User: The target is a DNA-binding response regulator of the OmpR family, from Streptosporangiales.

Target sequence: MRVLIVEDEAALADIVAEGLRDEGIAADVAYDTDSGTMLATTHKYDVIVLDRDTPALGYEDTRRRLAASRARLLVVAAPGDLETSPGADAYLTKPFTYPELIERVRALGTGGGHRVGL

Starting binder: NEKDKKEVEELAKNMIDFVKEKAKDKKMLRLLKATTVSMSRKIARKLGSEDLGELFLKKVQKVIEKF

Predicted structure:
Amino acid sequence: MRVLIVEDEAALADIVAEGLRDEGIAADVAYDTDSGTMLATTHKYDVIVLDRDTPALGYEDTRRRLAASRARLLVVAAPGDLETSPGADAYLTKPFTYPELIERVRALGTGGGHRVGL
Amino acid sequence: NEKDKKEVEELAKNMIDFVKEKAKDKKMLRLLKATTVSMSRKIARKLGSEDLGELFLKKVQKVIEKF
């Protein structure tokens, strides 16, 4: 399983990737939406973890660009932002624990049937 | 305004409670510290107030430093 993390806070992005790698999950990091969409279109990911706050120009446009890949989308957001973050395959609120993150990522990567063309 | 300050205070209290319950080791503390910085910047941007972002950061980091 291979995961892409799209998160503009470098310290958070790196530590989320570290937590996934400690669990044997391959993880790449993108620190902005342009890099994230480039990686998502040039590599195969099973799950994309998108911090809701990373899209500077708009969540919906970013979601649509990432949805062009076959990866499942996990959106990470503050509790008050979930209602402005529609269209993800799963959600995780900040703050979260490593077990919660790993559980969500594994569920999307191995059990989800929401991929287009399945 | 006072509604925004109450919202920020509530977010900080929830994070502090989370830290007290879930901070088991140095790895989790690093995650919580990084999340705190991320949320403080979001609060400042969303509400247009550096002061509210700093309020959140100061309250939560003070607790994290004790672990």

All structures and binding effects discussed here are predictions, not measurements.

Round 1 is K46L, in the binder's second helix, where K46 forms a salt bridge with target D81. How does it affect recognition of the target?

Model: Predicted recognition improves greatly, and this variant becomes the baseline. L46 makes no steady target contact, but binder K42 gains a salt bridge with target D53. Removing a neighbouring positive charge may help K42 settle against this acidic patch.

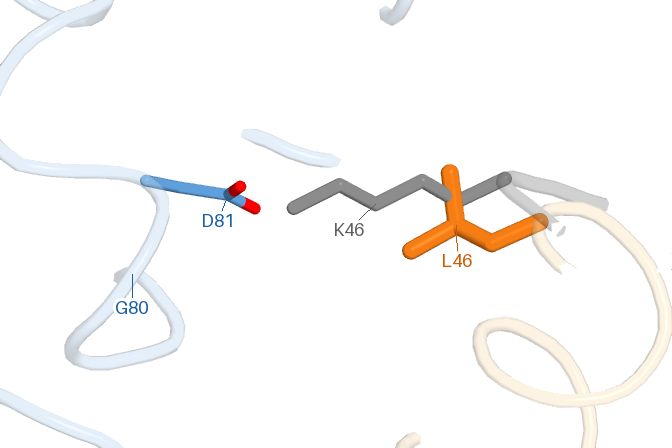
K46L beside target G80 and D81, with the old side chain gray, the new one orange and target residues blue. Only one of the repeated predictions is pictured each time, with dashes for its possible hydrogen bonds; some don't hold up in repeat predictions, and the text doesn't count them.

User: Round 2 pairs F18L with L31K. Binder F18 rests against target P95, F96 and T97, and binder L31 against F96, T97 and Y98. Does this variant bind better?

Model: No, it is predicted to bind far worse. No reliable bound arrangement emerges, so its contacts are unknown. Shrinking one hydrophobic side chain and charging another probably disrupts the packing, though their effects cannot be separated.

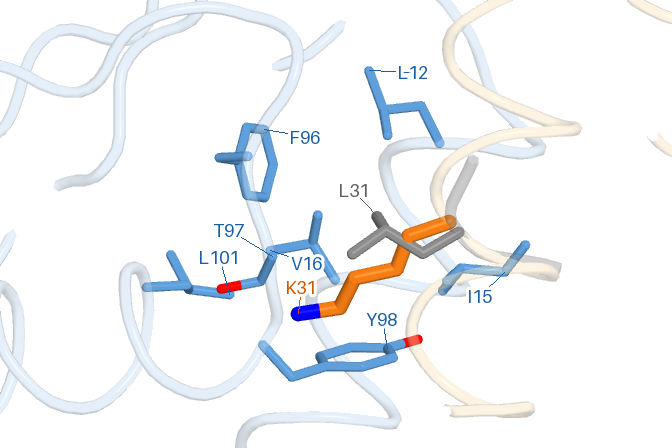
L31K laid onto the baseline pose, with target L12, I15, V16, F96, T97, Y98 and L101.

User: Round 3 combines M15L and K42E. Binder M15 touches target P95, while binder K42 touches A78 and forms salt bridges with D53 and D81. Is this worth pursuing for binding?

Model: No, predicted binding is far worse, and the binder cannot be placed with confidence. A glutamate facing two target aspartates would plausibly be repelled, but M15L may also contribute.

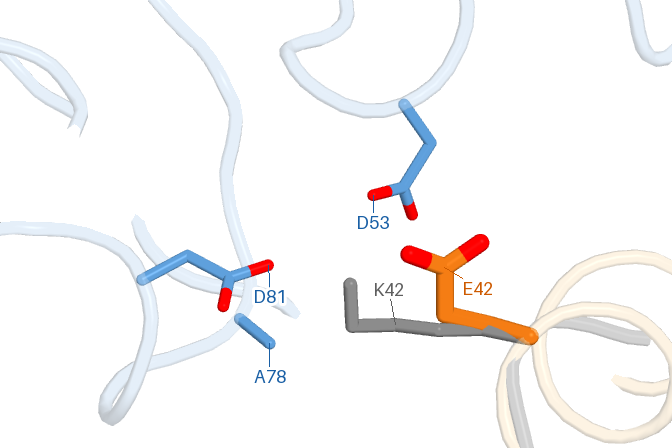
K42E laid onto the baseline pose, with target D53, A78 and D81.

User: Round 4 is L31E alone, replacing the leucine against target F96, T97 and Y98. Is it true that binding would be unaffected?

Model: No, binding is expected to drop sharply, with no dependable model of the complex. The likely cause is the cost of burying a charge where leucine covers a largely nonpolar surface, which would also fit the variant containing L31K.

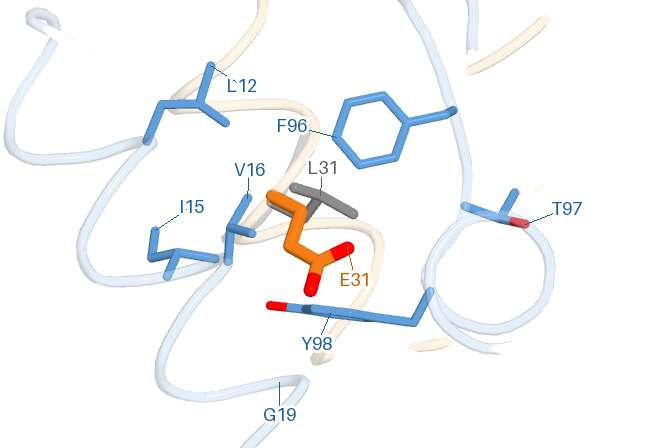
L31E laid onto the baseline pose, with target L12, I15, V16, G19, F96, T97 and Y98.

User: Round 5 is M28E, at a methionine lying against target T97 and Y98. Claim: it binds better than the baseline. Agree or disagree?

Model: Disagree; the two are predicted to be about equal, so M28 stays. E28 keeps both contacts and hydrogen-bonds to the backbone of Y98, while binder M39 gains contact with target K94. The new bond may offset the cost of partly shielding a charge from water.

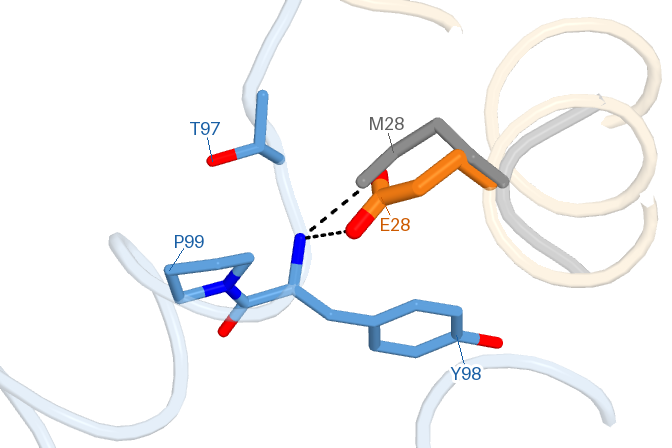
M28E with target T97, Y98 and P99.

User: Round 6 is A34I, where the alanine sits against target A11 and L12. Could you help me understand its effect on recognition?

Model: Modelled recognition looks essentially the same, and the mutation is not kept. I34 additionally reaches target I15, but binder T35 loses its packing against target K94, and binder S38 against E9. The extra bulk seems to trade one contact for others.

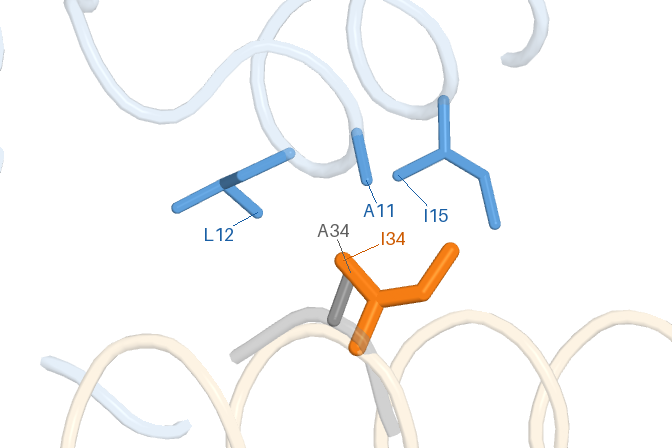
A34I with target A11, L12 and I15.

User: Round 7 joins A34E, again facing target A11 and L12, with V37A, at a valine that only grazes target E9. Does the binder bind better with these?

Model: No, far worse in the prediction, which finds no convincing placement on the target. Since position 34 accepts both alanine and isoleucine, charge against a nonpolar patch is a likelier problem than size. A contribution from V37A cannot be excluded.

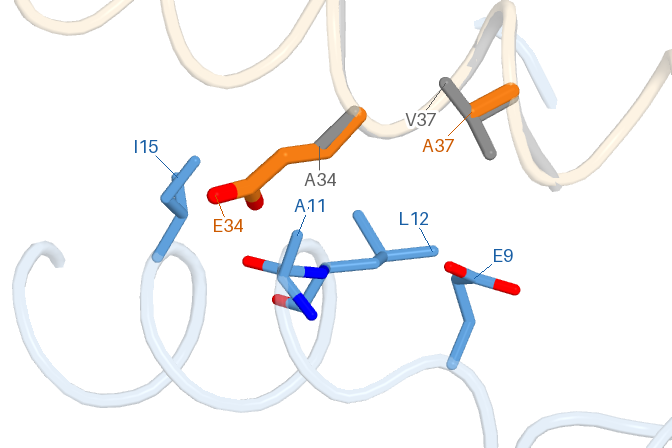
A34E and V37A laid onto the baseline pose, with target E9, A11, L12 and I15.

User: Round 8 is F18V, in the binder's first helix, where the ring spans target P95, F96 and T97. Is this variant worth pursuing?

Model: No, it is predicted to bind worse. V18 reaches only P95, suggesting that valine is too short to cover this target loop even though it is hydrophobic.

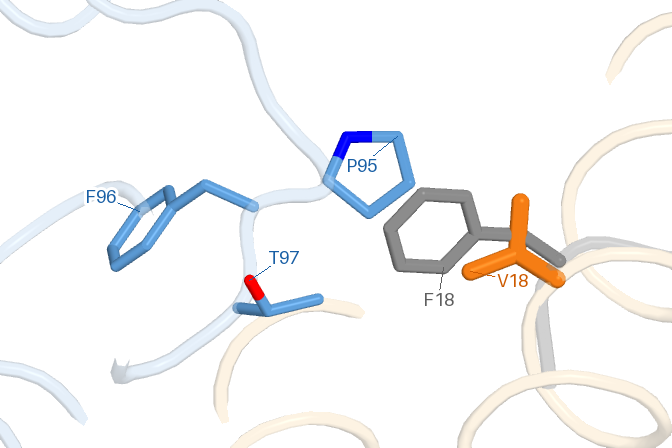
F18V with target P95, F96 and T97.

User: Round 9 combines L31Y and K42V. The leucine contacts target F96, T97 and Y98, and the lysine contacts target D53, A78 and D81. Would binding be left unaffected?

Model: No, computed binding drops steeply. Y31 meets target L12, I15 and F96 and hydrogen-bonds to the F96 backbone, but leaves T97 and Y98. V42 touches D53 and A78 without salt bridges. Binder M39 and R45 pick up target K94 and D81, while binder T35 and S38 lose packing. The bulky tyrosine may shift the helix, though neither mutation is tested alone.

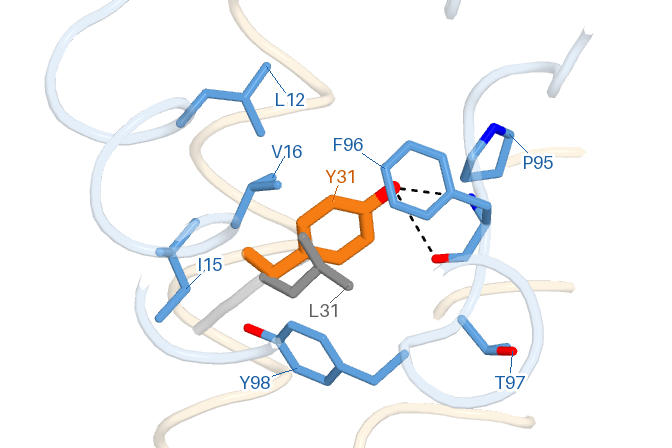
L31Y with target L12, I15, V16 and P95 through Y98.

User: Round 10 is M28Y, back at the methionine beside target T97 and Y98. Claim: this is a better binder than the baseline. Agree or disagree?

Model: Disagree; it is predicted to bind far worse. Y28 keeps those contacts and adds target P99, but binder K27 loses its salt bridge to target D22. Fitting a rigid ring here may displace that end of the helix.

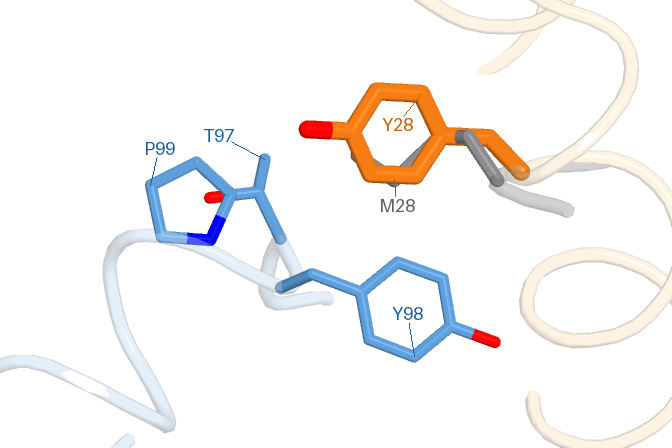
M28Y with target T97, Y98 and P99.

User: Round 11 pairs R30I with S38A. Binder R30 lies against target I15 and forms a salt bridge with E18; binder S38 touches target E9 and hydrogen-bonds to K94. What happens to recognition?

Model: It looks essentially the same in the prediction, so the baseline stands. I30 still touches I15 and A38 still touches E9, but both polar bonds disappear, as does the packing of binder T35 against K94. Those bonds may offer little advantage over bonding with water.

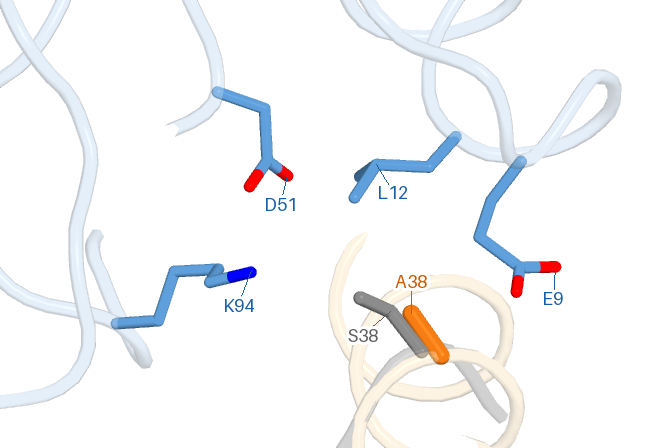
S38A with target E9, L12, D51 and K94.

User: Round 12 is M15S, at the first-helix methionine resting on target P95. Does the binder bind better with it?

Model: No, predicted binding is worse. S15 only brushes P95, and although binder M39 gains contact with target K94, the small polar serine probably leaves too much of the proline ring uncovered.

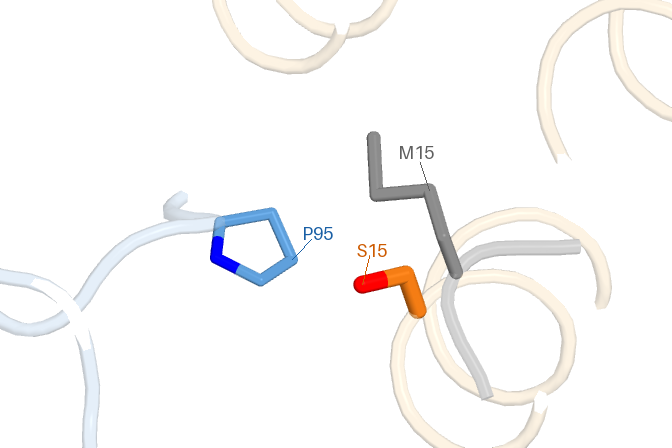
M15S with target P95.

User: Round 13 is R30K, replacing the arginine that meets target I15 and E18. Is it worth pursuing?

Model: Not for binding, which is predicted to be unchanged. K30 keeps the I15 contact without the E18 salt bridge, again suggesting that this bridge adds little.

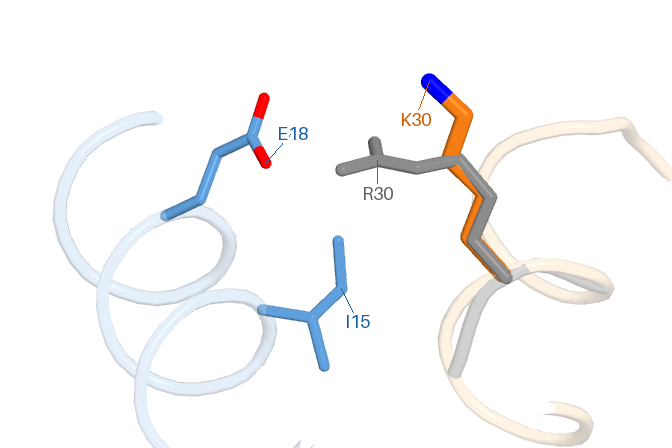
R30K with target I15 and E18.

User: Round 14 combines L32F and R41T. Binder L32 scarcely reaches target F96, while binder R41 lies against target E9 and forms a salt bridge with it. Is it true that binding would be unaffected?

Model: Yes, essentially unaffected in the model, and neither mutation is kept. F32 meets target T97, T41 hardly reaches E9, and binder V37 now rests on E9. Binder F18 loses target T97, and binder M28 loses Y98. The gains and losses may roughly cancel.

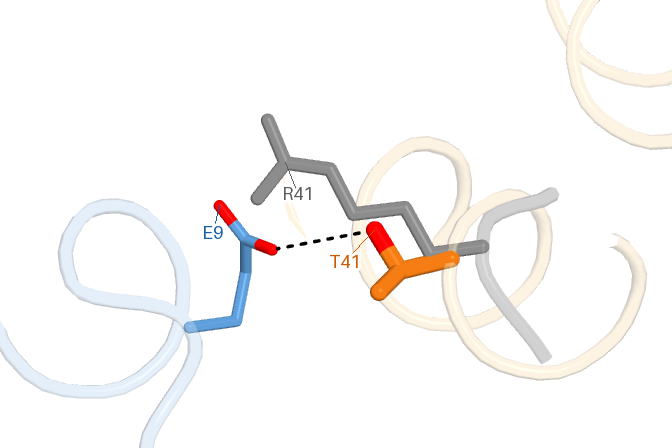
R41T with target E9.

User: Round 15 is M28L, at the methionine contacting target T97 and Y98. Claim: it outperforms the baseline. Agree or disagree?

Model: Disagree; it is expected to bind worse. L28 keeps T97 but loses Y98, while binder M39 gains target K94. The Y98 contact also disappears in round 14 without a net penalty, so it is an incomplete explanation. Flexible methionine and glutamate may simply fit here more easily than leucine or tyrosine.

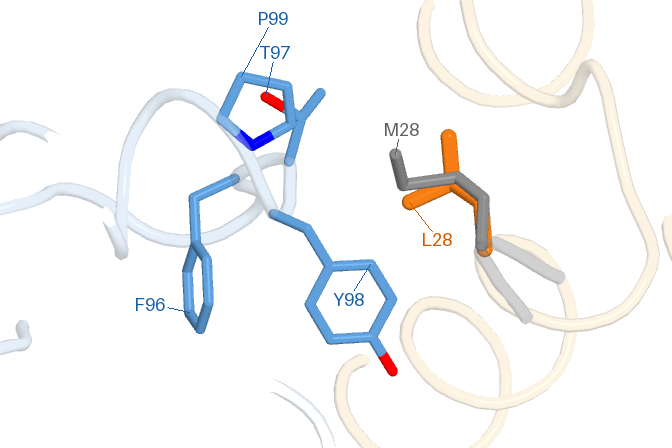
M28L with target F96, T97, Y98 and P99.

User: Round 16 pairs K22N with K42T. Binder K22, in the first helix, touches target T97; binder K42 touches target A78 and pairs with D53 and D81. How does recognition respond?

Model: Predicted recognition improves, and both mutations join K46L in the baseline. N22 still touches T97, while T42 hydrogen-bonds to D53 and keeps A78. Binder R45 gains a salt bridge to target D81, binder K27 a backbone hydrogen bond with target Y98, and binder M39 contact with target K94. Binder S38 leaves target E9.

Threonine may provide a compact partner for D53 while R45 takes over D81, a combination that valine or glutamate at 42 would suit less well. Still, neither mutation can be credited alone.

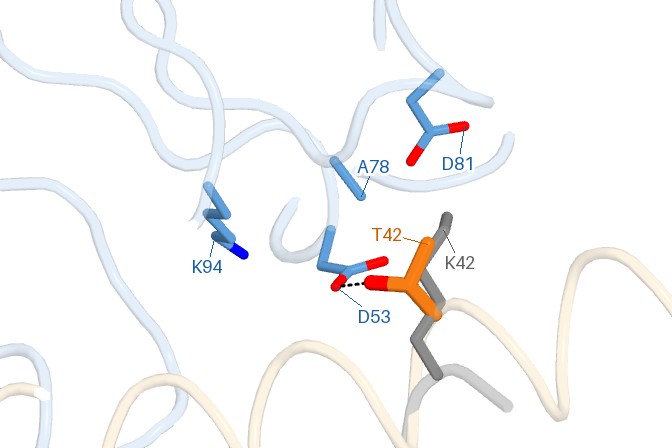
K42T with target D53, A78, D81 and K94.

User: Round 17 combines R41K and K58N. Binder R41 now forms salt bridges with target D8 and E9, and K58, in the binder's third helix, has no lasting target contact. Does this bind better?

Model: No, it is predicted to bind about the same, so neither is kept. K41 retains only the E9 salt bridge, and N58 likewise makes no stable contact. The D8 bridge appears dispensable.

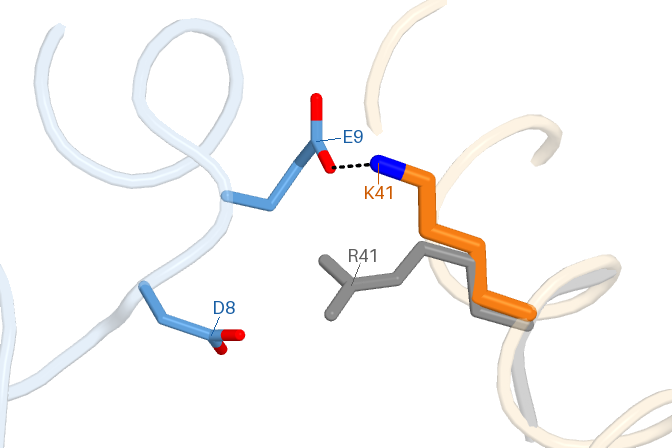
R41K with target D8 and E9.

User: Round 18 is R30Y, at the arginine that touches target I15 and pairs with E18. Is this variant worth pursuing?

Model: Not for binding; the prediction is essentially unchanged, and R30 stays. Y30 keeps I15 without the salt bridge, and binder L46 loses a contact it makes with target D81 in the current baseline. Every residue tried at 30 reaches I15, which may be all this position needs.

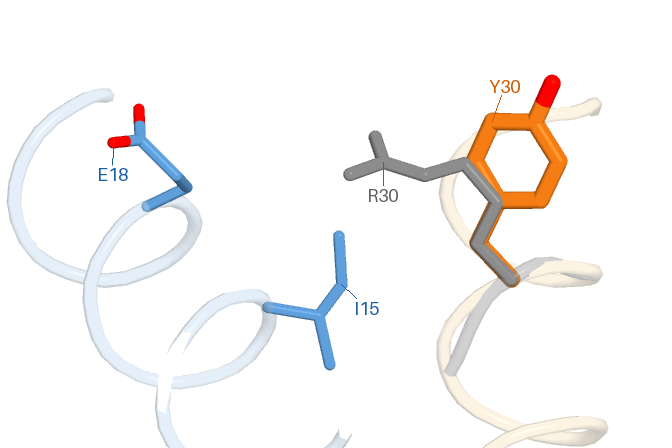
R30Y with target I15 and E18.

User: Which design comes out best overall?

Model: The round 16 design, carrying K22N, K42T and K46L. It is predicted to bind far better than the start, with a confidently modelled interface.

Final binder: NEKDKKEVEELAKNMIDFVKENAKDKKMLRLLKATTVSMSRTIARLLGSEDLGELFLKKVQKVIEKF

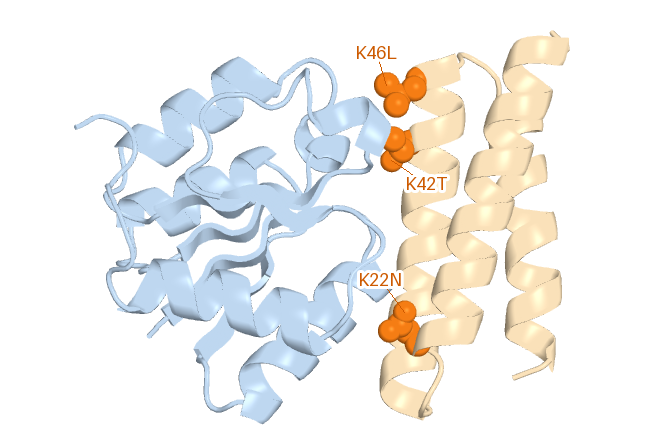
The final complex, with the target pale blue, the binder pale orange and the side chains changed by K22N, K42T and K46L as orange spheres.

User: What does this target want from a binder?

Model: The predictions favor hydrophobic cover for target P95 through Y98 and the nearby A11, L12 and I15. On the binder, that means a long nonpolar side chain at 15, phenylalanine at 18, leucine at 31 and a nonpolar residue at 34. Position 28 prefers a flexible side chain such as methionine or glutamate.

Near target D53 and D81, they favor leucine over lysine at binder position 46, and T42 as a hydrogen-bond partner with R45 supplying the charge, an arrangement seen together with N22. Binder positions 30, 38 and 41 tolerate the substitutions tried.

The predictions argue against shrinking binder residues 15 or 18, putting leucine or tyrosine at 28, or burying a charge at 31. Tyrosine at 31, glutamate at 34, and glutamate or valine at 42 also look risky, although that evidence comes only from paired mutations.